# A nanobody against prefoldin subunit beta

The surface this nanobody covers is mostly helix: a stretch near the N-terminus of prefoldin subunit beta from a Candidatus Pacearchaeota archaeon, together with part of its C-terminal helix. Hydrophobic side chains lie here among glutamines and charged residues. All structures are predicted, and the binding outcomes are computed from their interfaces rather than measured.

Target: MDAASRQKIQDLQVLEQNLQNLLIQRQNLQADLNETTNALEEVNKTSDTIYKMVGSIMIVVDKKITLDELEEKKKLIELHSNSIAKQESLIESRAKELQQELKELLENKSTSSSK

Starting nanobody: QVQLVESGGGLVQAGGSLRLSCAVSGRTFGNYNPGWFRQAPGKEREFVATIFRLLGVTLYADSVKGRFTISRDTAKNMVFLQMNSLKIEDTALYYCAVSSKGLWDDDTPSSGDTYWGQGTQVTVSS

In silico complex, binder last:
């Protein structure tokens, strides 16, 4: 295998590592989204006093203000998730380009190599 | 720990087809790229095919290009090798492998990051 083909395979490995890191970030965001969605559901259901943990202390909080804060948090998580998705799409596009370039290099080498 | 179990080998006439399967168990499958290797009697183990687990890019040895297709089912933690237009020269013990560093070309993957199955025999007769 020539140096050009080895470099493109190495570039694919770097892209794979980048996707792995984004997968971890997306999994963390999904966990945060689930937690926030569950909190929204519970706060909407209850007519009881709502408490918020601040450090090691529980403080009484307003239901409407709490719902607004949770909705804003949910929107921020969704925006970050969209940013992750765009980064993934760019990496996938670059990988397709590398794959095509590698295919062309290997086809040319295969037709000229006899050993 | 990771365990790999190959299946689907057997005896087939030249020009025929076989489909090999590899079931991968363990917590590290999602972090590893799978591949297929083979070893004929009296020969060194050689690379056959690999696929990048996230990118989906495939690489093949020159001797099998156009005849063999690697694929995966990530939901079932399975890897496949579809072998068409089989030749007598394809007779070998076929191994499934997974590696965090990738499996490509004639390079031997690092032993510290690579797990191997026990192999499934493919015999191609005239």
């Amino acid at each position: 295998m020539d140096a050009a083909s080895r470099q493109k395979i190495q570039d694919l490995q770097v892209l794979e590592q980048n996707l792995q890191n984004l997968l971890i970030q997306r999994q963390n965001l999904q966990a945060d989204l689930n937690e926030t969605t569950n909190a929204l559901e519970e706060v909407n259901k209850t007519s009881d006093t709502i408490y918020k943990m601040v450090g090691s202390i529980m403080i009484v909080v307003d239901k409407k203000i709490t719902l607004d804060e949770l909705e804003e948090k949910k929107k921020l998580i969704e925006l970050h998730s969209n940013s992750i998705a765009k980064q993934e799409s760019l990496i996938e596009s670059r990988a397709k380009e590398l794959q095509q370039e590698l295919k062309e290099l290997l086809e040319n080498k295969s037709t000229s190599s006899s050993k | 720990q990771v365990q790999l179990v190959e299946s689907g080998g057997g005896l087939v006439q030249a020009g025929g087809s076989l489909r090999l399967s590899c079931a991968v168990s363990g917590r590290t499958f999602g972090n590893y790229n799978p591949g297929w290797f083979r070893q004929a009697p009296g020969k060194e183990r050689e690379f056959v095919a690999t696929i990048f687990r996230l990118l989906g890019v495939t690489l093949y040895a020159d001797s099998v290009k156009g005849r063999f297709t690697i694929s995966r089912d990530t939901a079932k933690n399975m890897v496949f090798l579809q072998m068409n237009s089989l030749k007598i020269e394809d007779t070998a013990l076929y191994y499934c492998a997974v590696s965090s560093k990738g499996l490509w070309d004639d390079d031997t993957p690092s032993s510290g990051d690579t797990y191997w199955g026990q192999g499934t025999q493919v015999t191609v007769s005239s």

Numbering runs sequentially along each chain, without an antibody scheme. At the start, the binder's CDR2 loop covers the target from I9 to Q20 and reaches its A95 and Q99. CDR1 hydrogen-bonds to target Q20, while CDR3 meets target R6, I9 and Q13. Mutations are always in the binder, and each candidate is compared with the parent sequence, the best design so far.

## 1. Positions 53 and 58

With R53->N and T58->V in CDR2, predicted binding is weaker. Arginine forms a salt bridge with target E16 and a hydrogen bond to Q20. Short, neutral asparagine keeps only the backbone bond to E16, which may explain the loss. Either residue at 58 merely grazes target Q99.

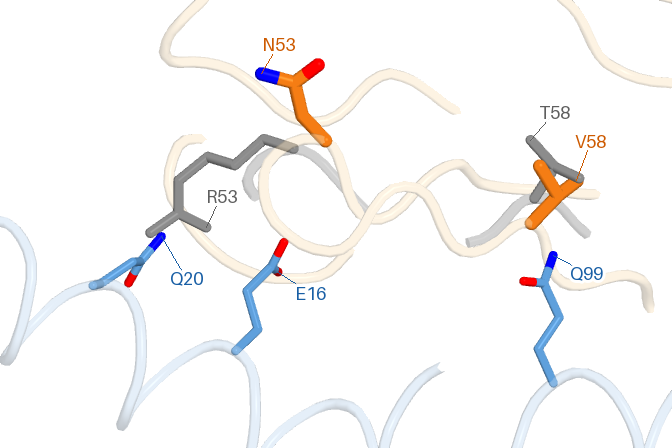
R53->N and T58->V near target E16, Q20 and Q99, with old side chains gray, new ones orange and target residues blue. Only one of the repeated predictions is pictured each time, with dashes for its possible hydrogen bonds; a bond that most other predictions lack is treated as absent in the text.

## 2. Positions 55 and 58

The pair L55->V and T58->R is computed to be unfavorable. Leucine nestles among target L12, L15, E16, L19 and A95. Valine keeps side-chain contact only with L15 and A95, probably underfilling this largely hydrophobic patch. Binder R58 finds no lasting partner.

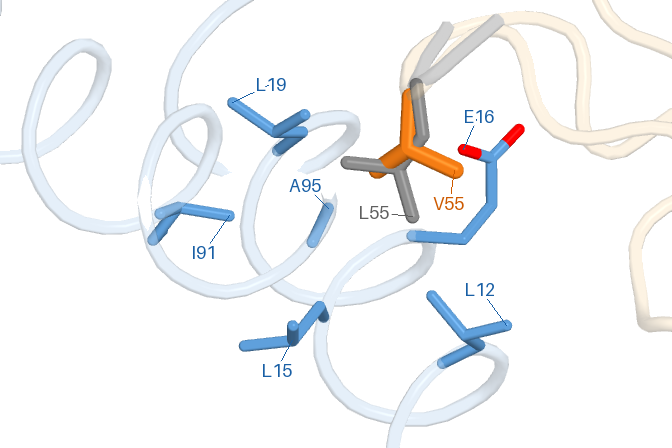
L55->V among target L12, L15, E16, L19 and A95.

## 3. Positions 102, 107 and 110

G102->P, D107->E and S110->E, all in CDR3, make the candidate more likely to bind, by the model. Proline rests against target Q13, which glycine only brushes, and may stiffen the loop. Neither new glutamate holds the target. Binder W104 gains contact with target R6, although the salt bridges from binder 107 to R6 and binder R53 to E16 disappear. All three mutations enter the parent sequence, their separate effects unknown.

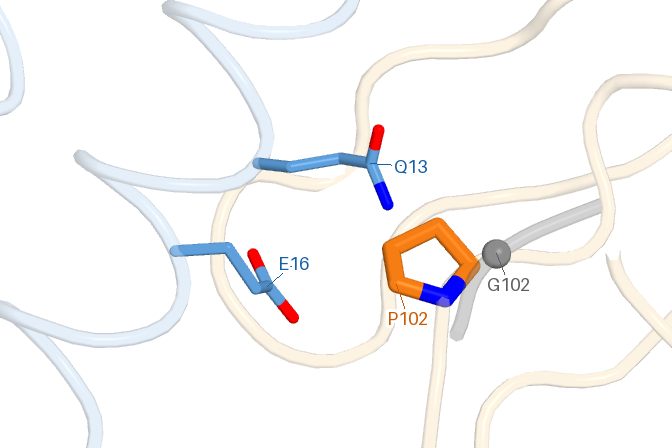
G102->P beside target Q13 and E16.

## 4. Positions 33 and 59

N33->K and L59->I leave predicted binding essentially unchanged. Lysine in CDR1 reaches target Q13, whereas asparagine only skims E16. Isoleucine keeps leucine's contact with target I9 and adds L102. These extra contacts bring no clear gain, and neither mutation is kept.

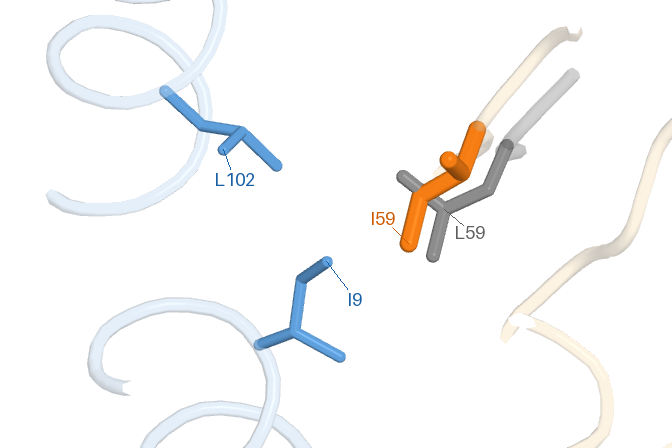
L59->I beside target I9 and L102.

## 5. Positions 53, 55 and 104

Combining R53->K, L55->V and W104->V gives weaker predicted binding. Lysine lacks arginine's hydrogen bond to target Q20, and V55 lets go of target L12, L15 and L19. The small V104 loses tryptophan's reach to target M1 and R6 and its hydrogen bond to Q13. Binder D105 also loses a salt bridge to R6. Several losses probably add up.

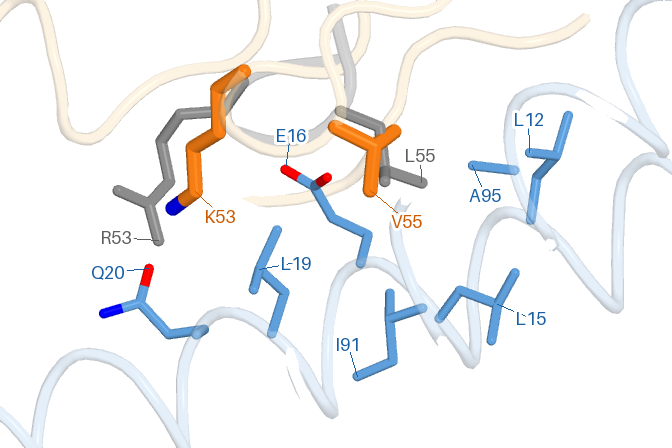
L55->V and R53->K near target L12, L15, E16, L19 and Q20.

## 6. Positions 52, 53 and 54

F52->I, R53->H and L54->M are computed to be strongly unfavorable. In the parent sequence, this CDR2 segment surrounds target E16, with F52 also covering L12 and Q13. The candidate cannot be placed reliably, so its contacts offer no explanation.

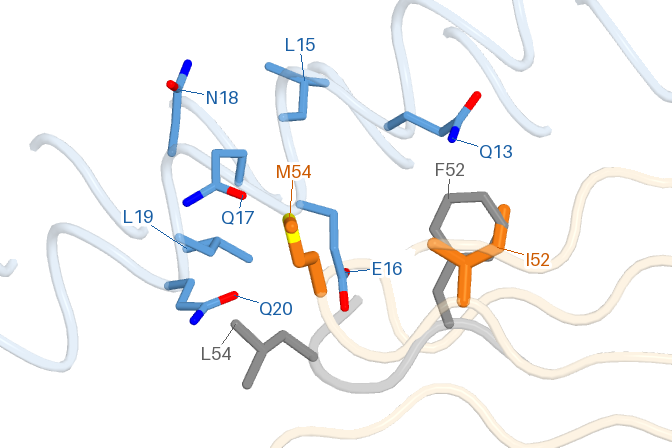
L54->M and F52->I overlaid on the parent's pose, near target Q13, E16, L19 and Q20.

## 7. Positions 54 and 59

After L54->R and L59->Y, the nanobody is far less likely to bind, by the model. The original leucines lie against target E16, L19 and Q20, and against I9, respectively. Larger, more polar replacements may fit poorly, but the predicted complex is too uncertain to tell.

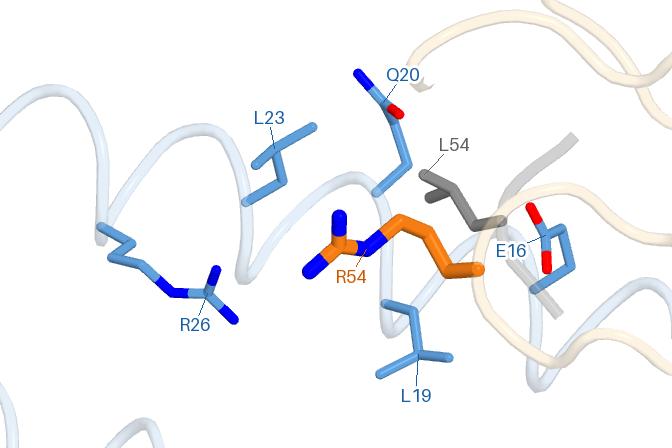
L54->R near target E16, L19, Q20, L23 and R26.

## 8. Positions 55, 59 and 104

With L55->Q, L59->Y and W104->Y, predicted binding is much weaker. No dependable binding geometry emerges. Glutamine would put an amide among the target leucines around binder L55, a plausible cost, though either tyrosine could contribute.

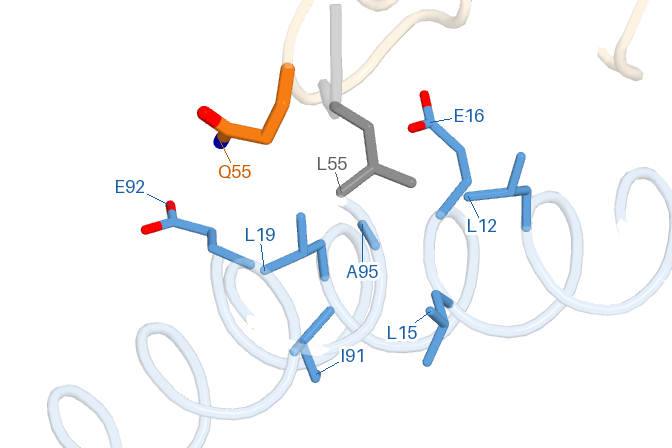
L55->Q overlaid on the parent's pose, among target L12, L15, L19 and A95.

## 9. Positions 55 and 104

Pairing L55->K with W104->Y is computed to be highly unfavorable. The binder's placement is again uncertain. Lysine would bring a charge into the same hydrophobic patch, where shedding its water would be expensive.

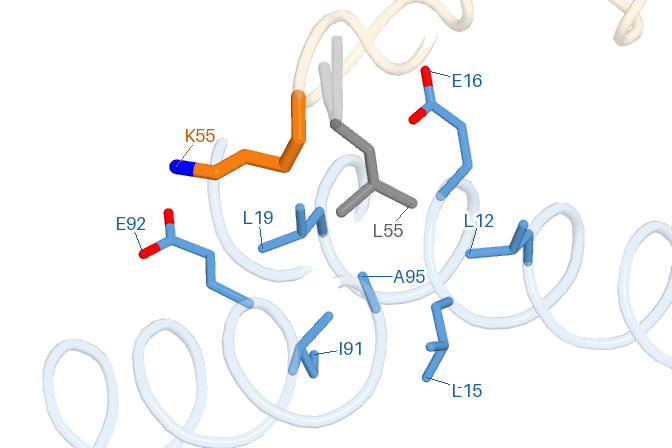
L55->K overlaid on the parent's pose, near target L12, L15, L19 and E92.

## 10. Positions 52, 53 and 104

For F52->I, R53->H and W104->Y, predicted binding is far weaker. The model settles on no trustworthy arrangement. Candidate 6 shares both CDR2 mutations and fares similarly, so the tyrosine need not be responsible.

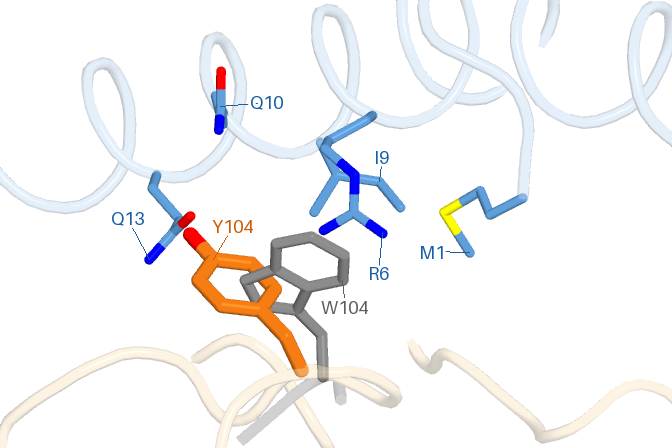
W104->Y overlaid on the parent's pose, near target M1, R6, I9 and Q13.

## 11. Positions 52, 55 and 57

F52->H, L55->N and V57->T make the candidate much less likely to bind, by the model. All three original side chains touch target L12, and each replacement is more polar. Losing that hydrophobic cover is a reasonable explanation, though there is no reliable structure to check.

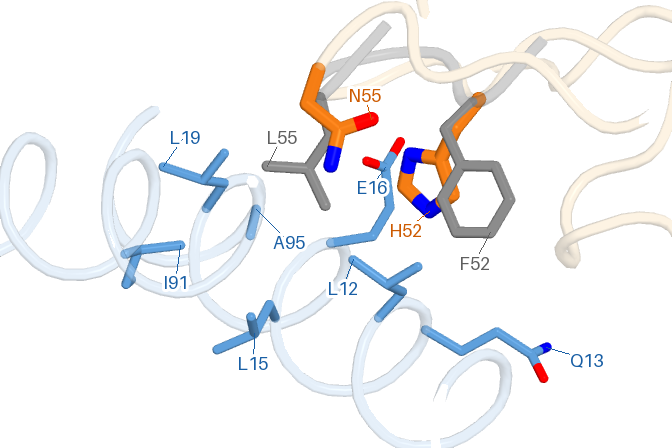
L55->N and F52->H overlaid on the parent's pose, near target L12, L15, E16 and L19.

## 12. Positions 52, 55 and 59

The combination F52->I, L55->F and L59->F is computed to be very unfavorable. New contacts cannot be read with confidence. Every replacement is hydrophobic, which suggests that shape also matters along target I9, L12 and L15.

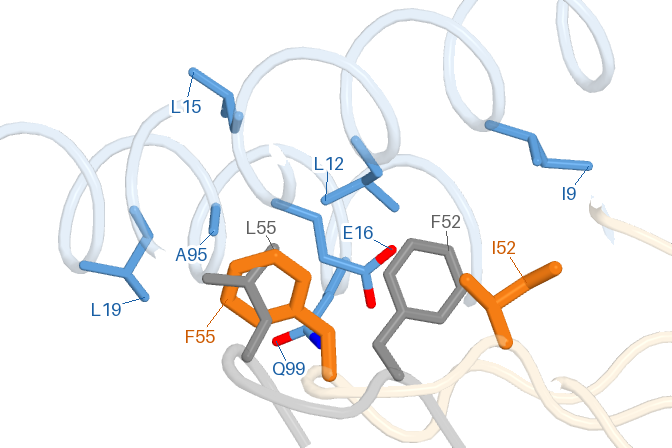
L55->F and F52->I near target I9, L12, L15, E16 and L19.

## 13. Positions 52, 54 and 59

Under F52->L, L54->N and L59->F, predicted binding is much weaker. Asparagine adds hydrogen bonds to target E16 and Q20, and F59 touches target L12 as well as I9. However, L52 keeps only target E16, giving up the ring's contacts with L12 and Q13. That loss may outweigh the gains.

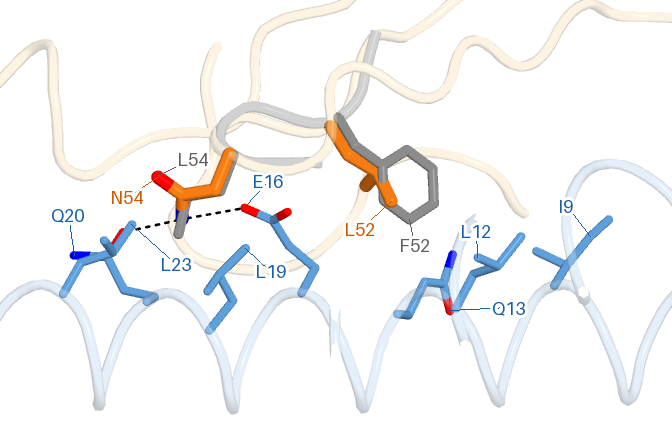
L54->N and F52->L near target L12, Q13, E16, L19 and Q20.

## 14. Positions 32 and 53

Y32->V and R53->W are computed to be favorable. Neither residue at 32 shows a persistent target contact here, and tryptophan keeps the backbone bond to target E16 while losing the bond to Q20. The gains lie elsewhere: binder N33 hydrogen-bonds to target Q13, binder L59 meets target L102, and binder P102 meets target I9. The loops may be settling differently. Both mutations join the parent sequence.

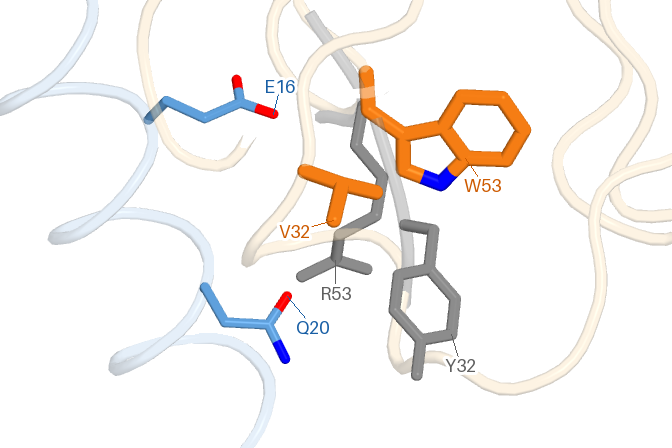
R53->W and Y32->V near target E16 and Q20.

## 15. Positions 31, 54 and 104

With N31->I, L54->N and W104->Y, predicted binding is stronger, and all three are carried forward. Asparagine's amide adds a hydrogen bond to target E16 while staying against L19 and L23. Tyrosine preserves tryptophan's current contacts with target M1, I9 and L106. Position 31 has no stable partner before or after, but nearby binder F29 now meets target Q20 and I24, and binder G30 bonds to Q20 through its backbone.

L54->N and W104->Y also occur in much poorer candidates, so their effect evidently has to be judged with the accompanying mutations.

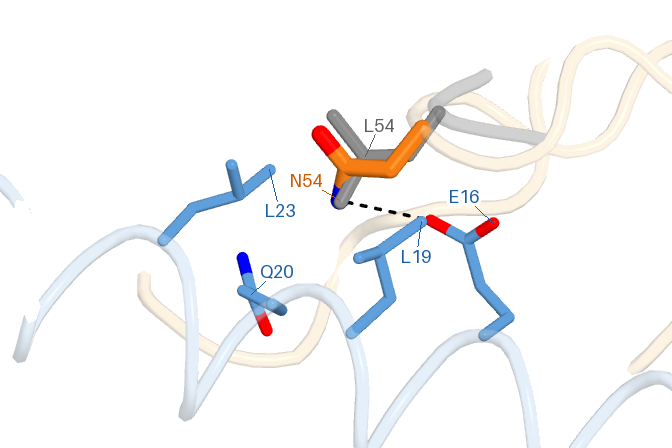
L54->N beside target E16, L19, Q20 and L23.

## 16. Positions 30, 52 and 55

G30->N, F52->I and L55->F leave the nanobody far less likely to bind, by the model. N30 loses glycine's backbone bond to target Q20, and I52 loses target Q13. F55 reaches target I91 but leaves L12, perhaps too bulky to sit as leucine does. Binder F29 and N33 also lose their holds, suggesting that CDR1 is displaced.

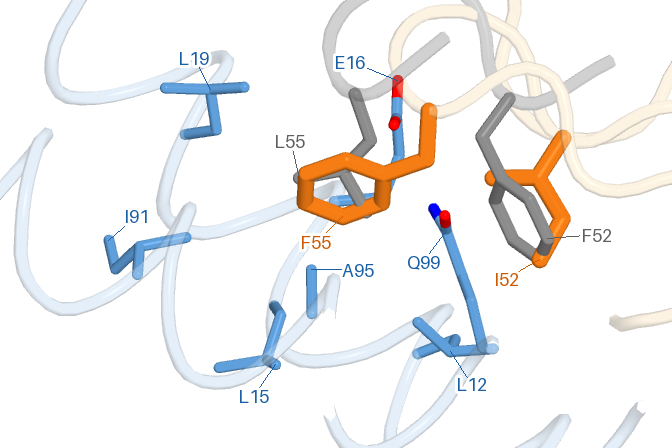
L55->F and F52->I near target L12, L15, E16, I91 and A95.

## 17. Positions 32, 53 and 102

Together, V32->I, W53->R and P102->I are computed to be unfavorable. Binder residue 32, now touching target E16 in the parent sequence, shifts to Q20. Arginine, like tryptophan, only skims the surface. I102 gains a backbone bond to target Q13 but loses I9. Binder F29 and G30 release the target, which may contribute to the decline.

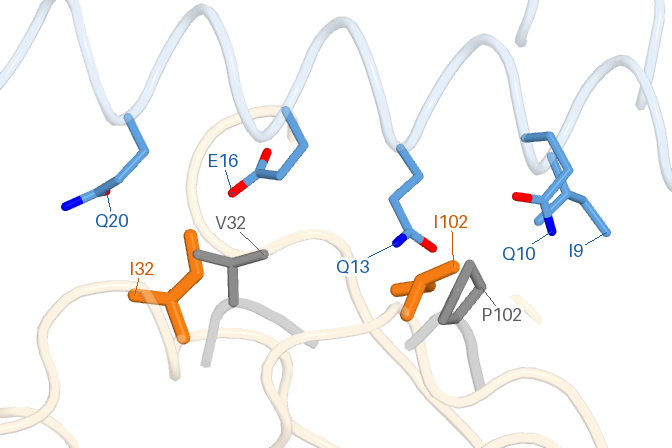
P102->I and V32->I near target I9, Q13, E16 and Q20.

## What the predictions favor

Candidate 15 is the best design overall, with a confidently modelled interface and much stronger predicted binding than the start. It carries N31->I, Y32->V, R53->W, L54->N, G102->P, W104->Y, D107->E and S110->E.

Final nanobody: QVQLVESGGGLVQAGGSLRLSCAVSGRTFGIVNPGWFRQAPGKEREFVATIFWNLGVTLYADSVKGRFTISRDTAKNMVFLQMNSLKIEDTALYYCAVSSKPLYDDETPESGDTYWGQGTQVTVSS

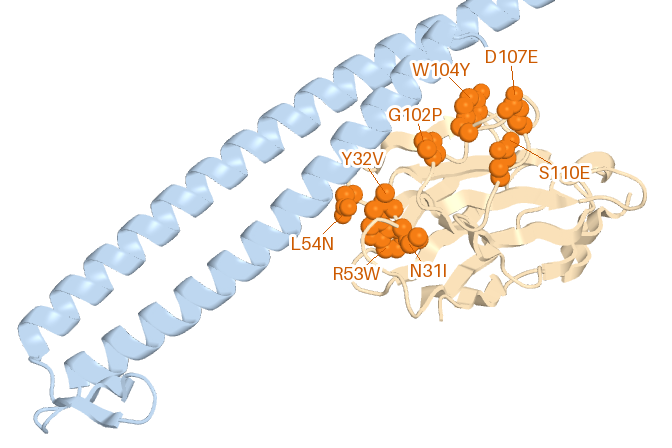
The final complex, with the target pale blue, the binder pale orange and side chains that differ from the start as orange spheres.

No mutation is tested alone, so these preferences are inferences. The predictions favor a hydrophobic CDR2 core: aromatic F52 over target L12 and Q13, L55 among target L12, L15, L19 and A95, and aliphatic residues at binder 57 and 59. Target E16 takes backbone hydrogen bonds from binder 54 and 55 and accommodates an amide at 54. A salt bridge from binder 53 appears dispensable.

Around this core, the favored design has binder F29 and G30 against target Q20, with N33 and S100 hydrogen-bonding to target Q13. In CDR3, proline at 102 and an aromatic ring at 104 cover target I9, while aspartates at 105 and 106 pair with target R6.

The changes to avoid are those that consistently accompany weaker predicted binding: replacing binder F52, making L55 smaller, polar, charged or aromatic, and placing an aromatic ring at binder 59.